# A helical minibinder against an archaeal ArsR family regulator

The binder covers a mostly helical surface on an ArsR family transcriptional regulator from Archaeoglobi, where aromatic, aliphatic and charged side chains lie close together. The binder has 94 residues, and each variant is made from the best design so far. Structures and outcomes alike are computed, with every verdict resting on how a predicted interface scores rather than on an experiment.

Target sequence, possibly one domain of the protein: MSKWEEFSHSIDSSREYHERYHRALNNPKRREILKLLASGLSEDEIIRKLGLSRAEFDYHIQILIQGFCLERKDGRLVLTKEGNIINYL

Starting binder sequence: SDEYFPILIFLKHQLYMVKDPKAKKVYEKVFEKVRDLLEVAEKVNVSEEDLEVIKEIVKTFFNLMNEEELDEKKVEELKKMIEDLKKKLEKKLQ

The predicted pose of the binder on its target:
């Protein structure tokens, strides 16, 4: 079975996984946050650049984490393999 | 190789969320063409120029799937872009 066929069977089995990932990436602000993180900006720099409150930023970060695009490692936000799609958007 | 596999994952998720059955069938065929292109791309050295074409294909397809109505003209243009790049890359295999 090809990698594609294996992935297709896996992805078809989880409606919640699809919805979380789609939600995370189908917002222009969240895509911009991912781009800025990928470029190496700190959380504070992103908040200032986008004119967000800390609460607004944290809300978007939580959705990105729930959507498998980010994780926290030692207090820092790190793009996952799934989040690295931003390099092609 | 796994380099382009995240693209297929991303596009399949977007395709899964398409609600219009007519559009979904059309986009499924476009997806297969992208998959075929990327399978060739994994076998060759992809130039920076050609990588930018891949990015444009992904971005265009994503935007098309998020439009309210199926734009068949843009779909045909996208299919041509995919096939042209695939043919270009296939020459590197010979």
């Amino acid at each position: 079975m090809s990698k594609w066929e294996e992935f297709s069977h896996s992805i078809d089995s989880s409606r919640e996984y699809h919805e979380r990932y789609h939600r995370a990436l189908n917002n222009p602000k969240r895509r911009e946050i991912l781009k800025l993180l990928a470029s190496g900006l700190s959380e504070d720099e992103i908040i200032r650049k986008l004119g967000l409150s800390r609460a607004e930023f944290d809300y978007h970060i939580q959705i990105l984490i729930q959507g498998f695009c980010l994780e926290r490692k030692d207090g820092r936000l790190v793009l996952t393999k799934e989040g690295n799609i931003i390099n092609y958007l | 190789s796994d380099e382009y596999f995240p693209i297929l994952i991303f596009l399949k998720h977007q395709l899964y969320m398409v609600k219009d059955p007519k559009a979904k069938k059309v986009y499924e065929k476009v997806f297969e063409k992208v998959r075929d292109l990327l399978e060739v791309a994994e076998k060759v050295n992809v130039s920076e120029e050609d990588l930018e074409v891949i990015k444009e294909i992904v971005k265009t397809f994503f935007n098309l799937m998020n439009e309210e109505e199926l734009d068949e003209k843009k779909v045909e243009e996208l299919k041509k872009m995919i096939e042209d790049l695939k043919k270009k890359l296939e020459k590197k295999l010979q």

## Binder helices 1 and 2 and the two ends of the target chain

The first variant changes binder proline 6 to tyrosine, and the modelled interface improves. The starting design cannot be placed reliably on the target, whereas Tyr6, in helix 1, now rests against the target's Lys81 and Glu82. Its ring probably offers a broad surface to the carbon stems of those side chains, and removing proline may also steady the helix. Tyr6 is carried forward.

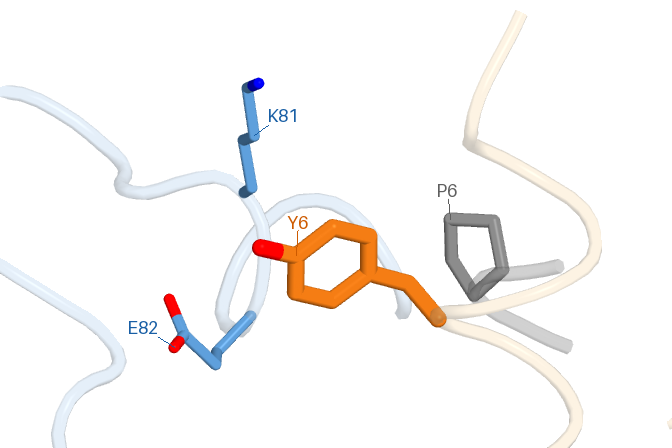
Binder proline 6 (gray) to tyrosine (orange), with target Lys81 and Glu82 in blue. Each close-up shows one of several predicted models, with close polar atoms joined by dashes; the text goes by what most predictions agree on, which may be fewer bonds.

Changing arginine 35 to tryptophan, in binder helix 2, leaves predicted affinity about the same. Arginine lies against target Trp4 and Glu5, while tryptophan meets target Phe7, as binder Lys12 and Phe31 now also do. This looks like an even exchange of contacts, and Arg35 stays.

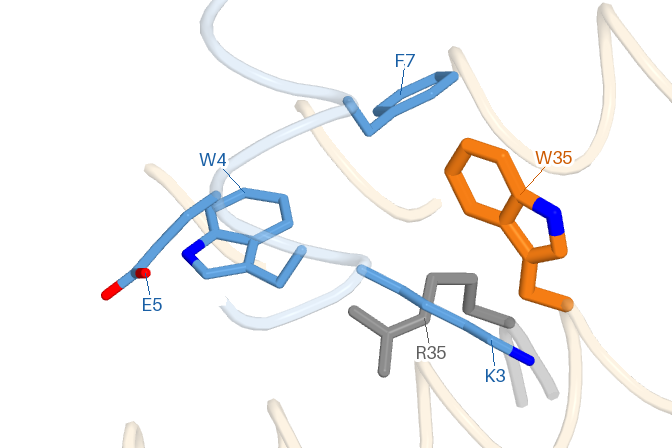
Arginine 35 to tryptophan, with target Lys3, Trp4, Glu5 and Phe7.

With tyrosine 6 changed to aspartate, the design is predicted to bind worse. The packing against target Lys81 and Glu82 gives way to a complex with no dependable arrangement. A short carboxylate presumably cannot replace the ring's surface, even with a lysine nearby, and Glu82 may repel it. Tyr6 is kept.

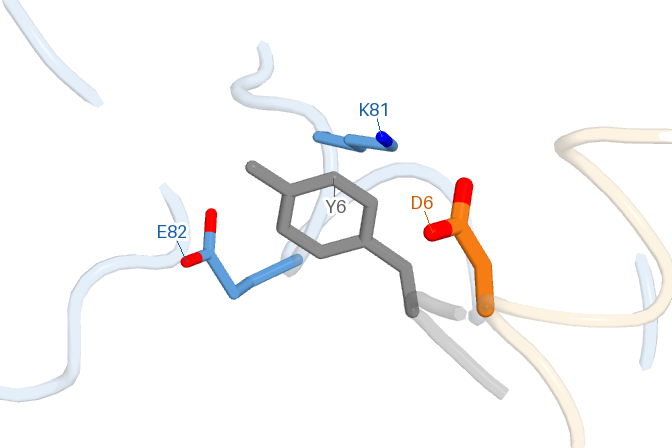
Tyrosine 6 to aspartate, beside target Lys81 and Glu82.

The substitution of tyrosine 16 to methionine, further along helix 1, makes no clear difference to the score. Tyrosine leans on target Arg15 and His18, and methionine keeps His18 while trading Arg15 for Ile11. Binder Asp2 gains a salt bridge to target Lys3, and binder Lys12 and Phe31 reach target Trp4. The contacts do not explain why these additions bring no benefit, and Tyr16 remains.

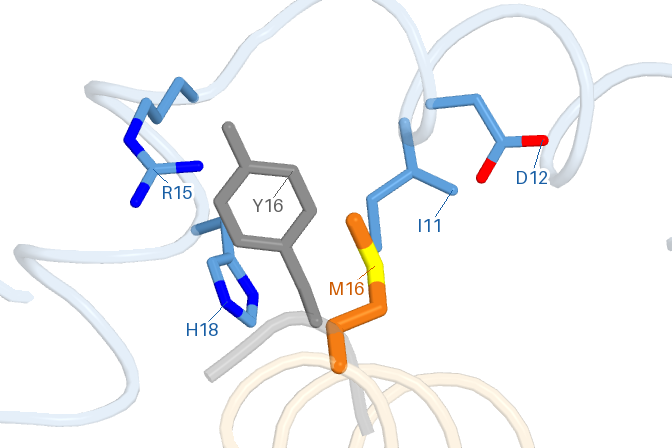
Tyrosine 16 to methionine, with target Ile11, Asp12, Arg15 and His18.

Changing arginine 35 to methionine leaves the modelled interaction about as strong as before. Methionine still touches target Glu5 but no longer meets Trp4. Neither that contact nor the positive charge seems to count for much here, and the substitution is not adopted.

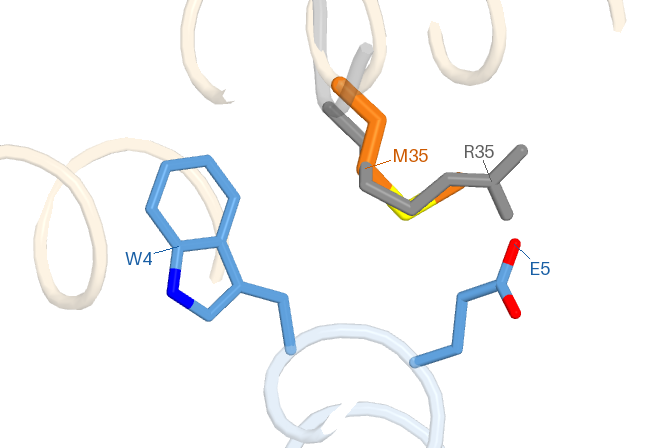
Arginine 35 to methionine, near target Trp4 and Glu5.

A variant taking tyrosine 16 to glutamate is predicted to bind about as well as the best design so far. Where the ring covers target Arg15 and His18, glutamate only grazes Arg15 and forms no salt bridge. Binder Met17 picks up contact with His18, which may offset the loss. The design keeps Tyr16.

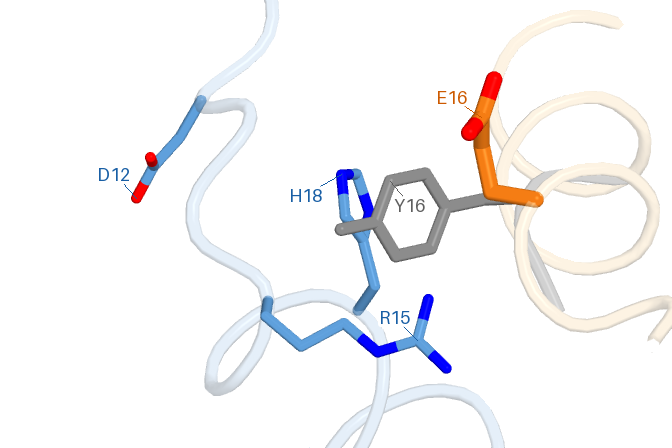
Tyrosine 16 to glutamate, with target Asp12, Arg15 and His18.

Changing binder phenylalanine 5 to tryptophan has little effect on predicted affinity. Both rings sit against target Lys3 and Trp4, and the larger indole also reaches Phe7. Phenylalanine apparently supplies enough aromatic surface already, and it stays.

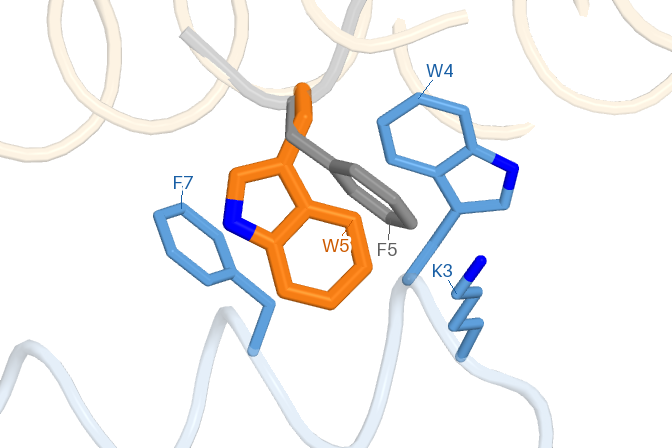
Phenylalanine 5 to tryptophan, with target Lys3, Trp4 and Phe7.

## Binder helix 3 and the surface from target Trp4 to His22

Taking aspartate 50 to glutamate, in binder helix 3, leaves the score essentially level. Neither residue makes lasting contact with the target, so a longer side chain with the same charge probably has nothing to engage. Binder Phe5 gains contact with target Phe7, without evident benefit. Asp50 is retained.

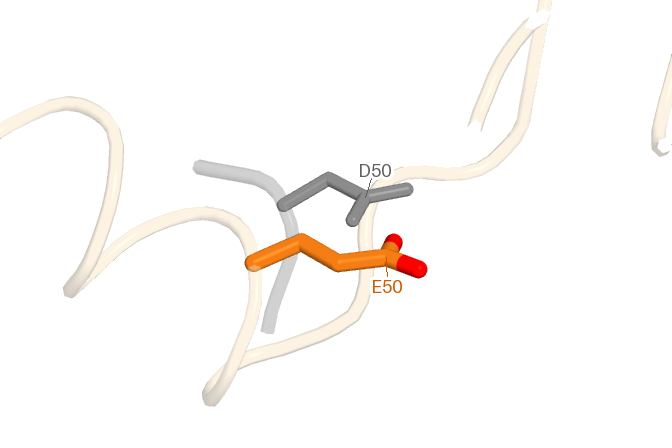
Aspartate 50 to glutamate, with no target residue close enough to draw.

When binder glutamine 14 changes to glutamate, predicted affinity increases. Glutamine, in helix 1, only brushes target His22, whereas glutamate settles against it and forms a hydrogen bond. The two side chains are nearly the same size, so the likely advantage is that a carboxylate is a stronger acceptor for a histidine ring NH. Elsewhere, binder Lys12 and Phe31 gain contact with target Trp4, and binder Met17 with target His18. Glu14 joins Tyr6 in the best design so far.

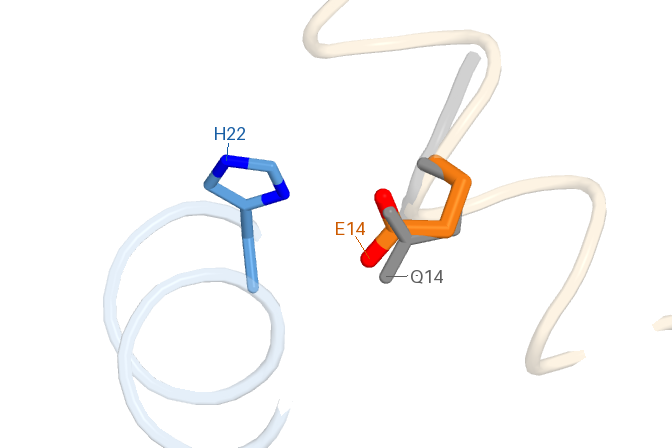
Glutamine 14 to glutamate, beside target His22.

On this background, changing arginine 35 to tyrosine is neither superior nor inferior by the score. Arginine now only skims target Trp4, while tyrosine lies against target Phe7, joined there by binder Leu8 and Phe31. However, binder Phe5 loses its packing with target Trp4, binder Glu14 its packing with target His22, and binder Lys59 its hydrogen bond to the backbone of target Leu89. Gains and losses seem to cancel, and Arg35 stays.

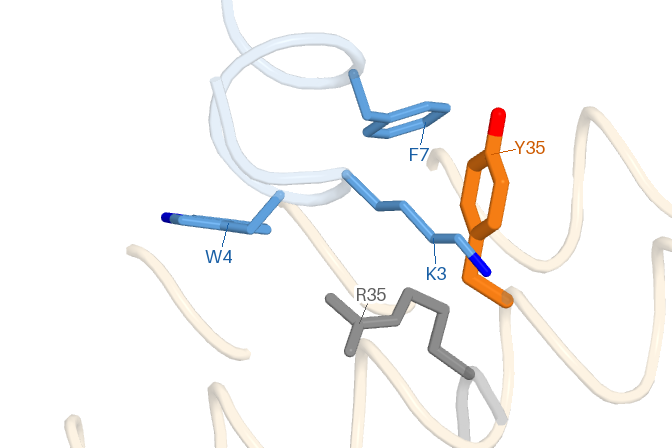
Arginine 35 to tyrosine, with target Lys3, Trp4 and Phe7.

With tyrosine 16 changed to phenylalanine, the modelled interface holds steady. The ring still covers target Arg15 and His18, although binder Lys12 loses touch with target Ile11. The hydroxyl appears dispensable, in keeping with the tolerance of methionine and glutamate here. The variant is set aside.

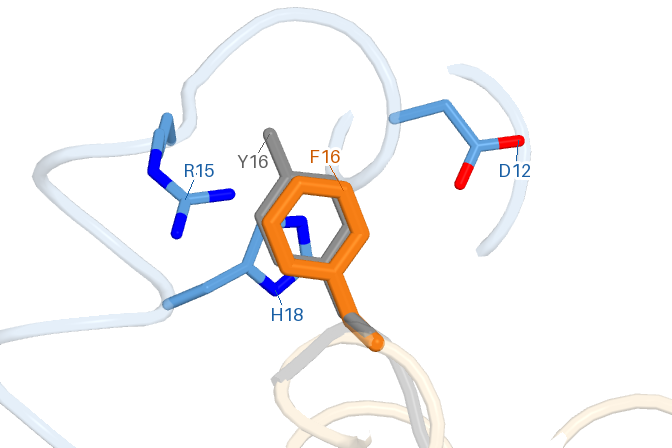
Tyrosine 16 to phenylalanine, near target Asp12, Arg15 and His18.

Changing glutamate 14 to histidine makes the modelled interaction weaker. Histidine still rests against target His22, but the hydrogen bond is gone. So are the contacts of binder Lys12 and Phe31 with target Trp4, and of binder Met17 with target His18. Since glutamine also lacks that bond, a well-placed acceptor seems to matter more here than contact alone. Glu14 is kept.

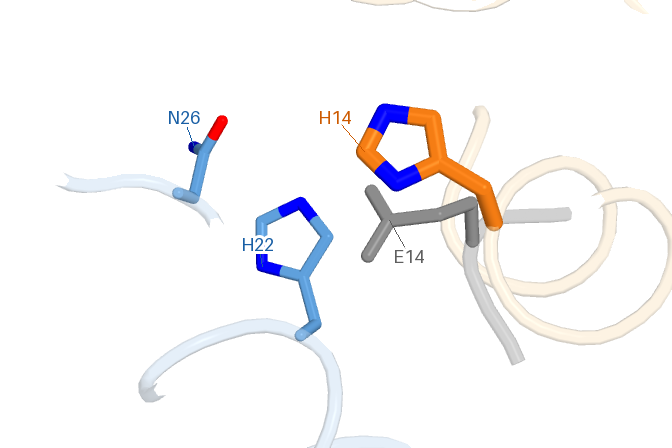
Glutamate 14 to histidine, with target His22 and Asn26.

## Binder helix 1 near target Lys81 and Tyr17, and binder helix 3

The substitution of tyrosine 6 to serine makes predicted affinity decrease sharply. In place of a ring lying across target Lys81 and Glu82, serine makes only glancing contact with Lys81 and Ile85. Helix 3 is affected too: binder Ile54 parts from target Tyr88, and binder Lys59 loses its hydrogen bond to the backbone of target Leu89. Together with proline and aspartate, serine suggests that this position needs a large side chain to seat the binder. Tyr6 remains.

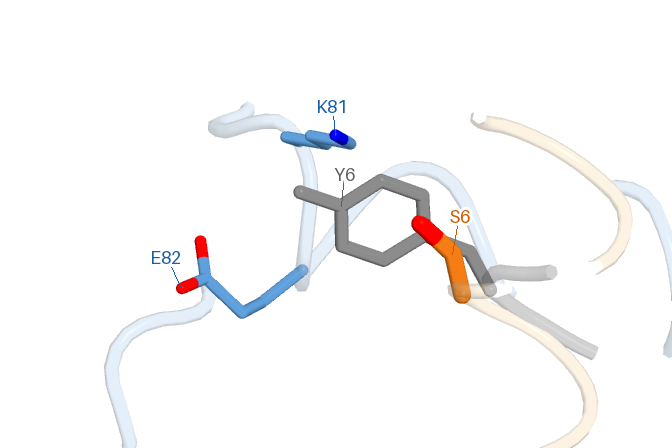
Tyrosine 6 to serine, beside target Lys81 and Glu82.

When binder histidine 13 changes to serine, the modelled interface improves greatly. Histidine sits among target Tyr17, His18 and Tyr21, with a hydrogen bond to His18. Serine also bonds to His18 and touches both His18 and Tyr21, while Tyr17 is now met by binder Ile9. Binder Lys12 also gains a salt bridge to target Asp12. A plausible reading is that histidine crowds this aromatic cluster, and that serine lets helix 1 fit better while preserving the polar link. Ser13 is carried forward with Tyr6 and Glu14.

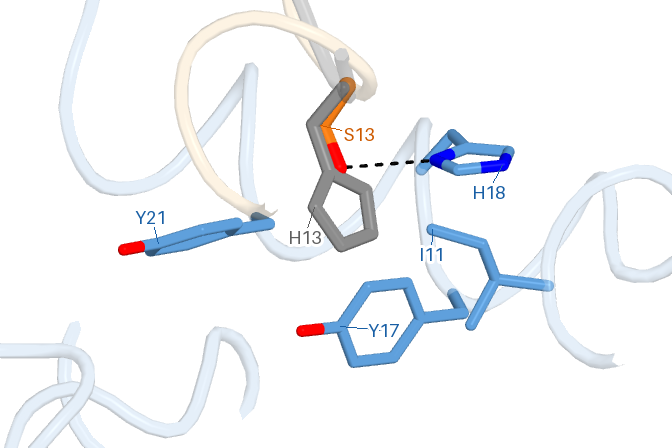
Histidine 13 to serine, with target Ile11, Tyr17, His18 and Tyr21.

Repeated on this new background, aspartate 50 to glutamate again leaves predicted affinity about where it is. Neither side chain engages the target consistently, which supports the view that this position lies outside the interface. Asp50 stays.

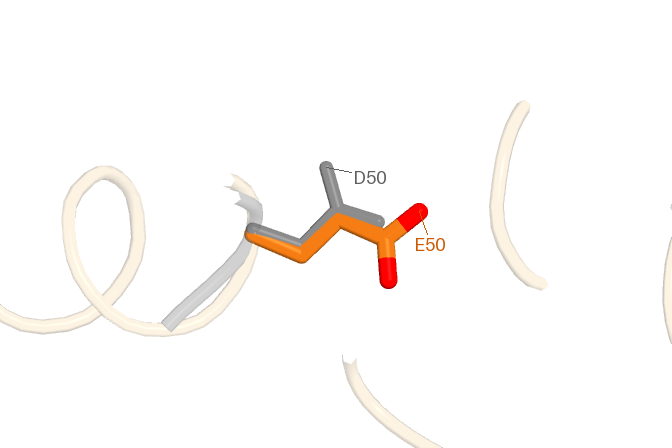
Aspartate 50 to glutamate, with no target residue near enough to be shown.

The variant changing binder isoleucine 9 to serine is inferior by the score. Isoleucine nestles against target Phe7 and Tyr17, whereas serine scarcely reaches Tyr17, and the salt bridge from binder Asp2 to target Lys3 disappears. A small polar group probably leaves uncovered the rings that a branched hydrocarbon shields from water. Ile9 is retained.

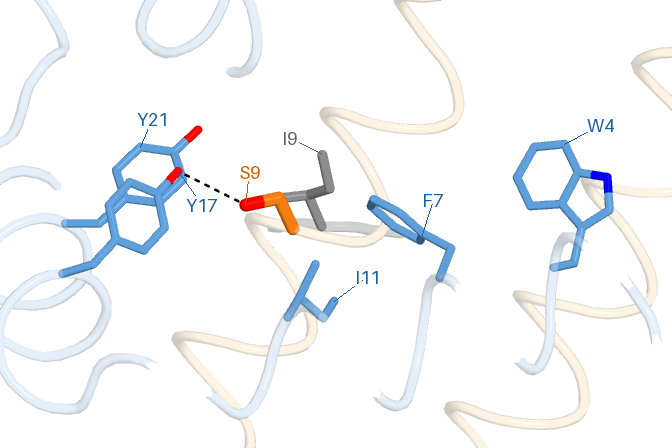
Isoleucine 9 to serine, with target Trp4, Phe7, Ile11, Tyr17 and Tyr21.

## The interface as a whole

The best design overall combines proline 6 to tyrosine, histidine 13 to serine and glutamine 14 to glutamate. It is predicted to bind far better than the starting design, and its interface is modelled with confidence.

Final binder sequence: SDEYFYILIFLKSELYMVKDPKAKKVYEKVFEKVRDLLEVAEKVNVSEEDLEVIKEIVKTFFNLMNEEELDEKKVEELKKMIEDLKKKLEKKLQ

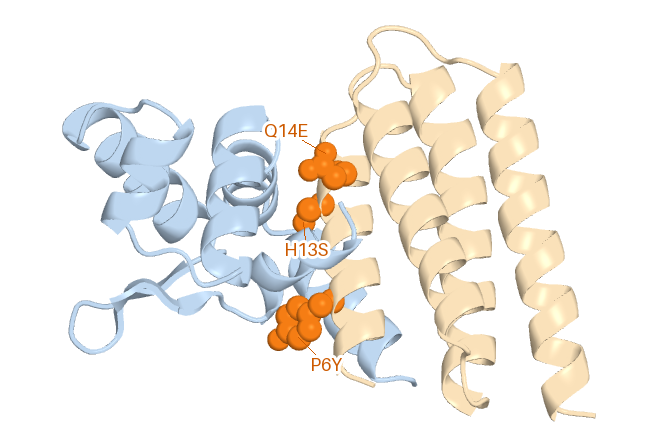
The final complex, with the target pale blue, the binder pale orange and the substituted Tyr6, Ser13 and Glu14 side chains as orange spheres.

Binder helix 1 carries most of the interface. Among its unchanged residues, Phe5 covers target Lys3, Trp4 and Phe7, and Phe10 meets target Tyr21, Leu25, Ile85 and Leu89. Binder Asp2 forms salt bridges with target Lys3 and Lys81, as does binder Lys12 with target Asp12. From helix 3, binder Leu51, Lys55 and Val58 gather around target Tyr88, while binder Phe62 lies against target Arg31 and Leu89. Of these binder positions only 5 is varied, so the roles of the rest are inferred from the structure.

The predictions favor a large ring at binder position 6 against target Lys81 and Glu82, and a hydrophobic side chain at position 9 against target Phe7 and Tyr17. They also favor a small hydrogen-bonding residue at position 13 beside target His18, and a carboxylate at position 14 for target His22. They disfavor proline, aspartate or serine at 6, serine at 9, histidine at 13, and glutamine or histidine at 14. Positions 5, 16, 35 and 50 tolerate the substitutions tried without gaining from them, even when new contacts appear. Above all, the predictions favor matching each side chain to its own site: serine suits position 13, yet one helical turn away, at position 9, it lowers predicted affinity.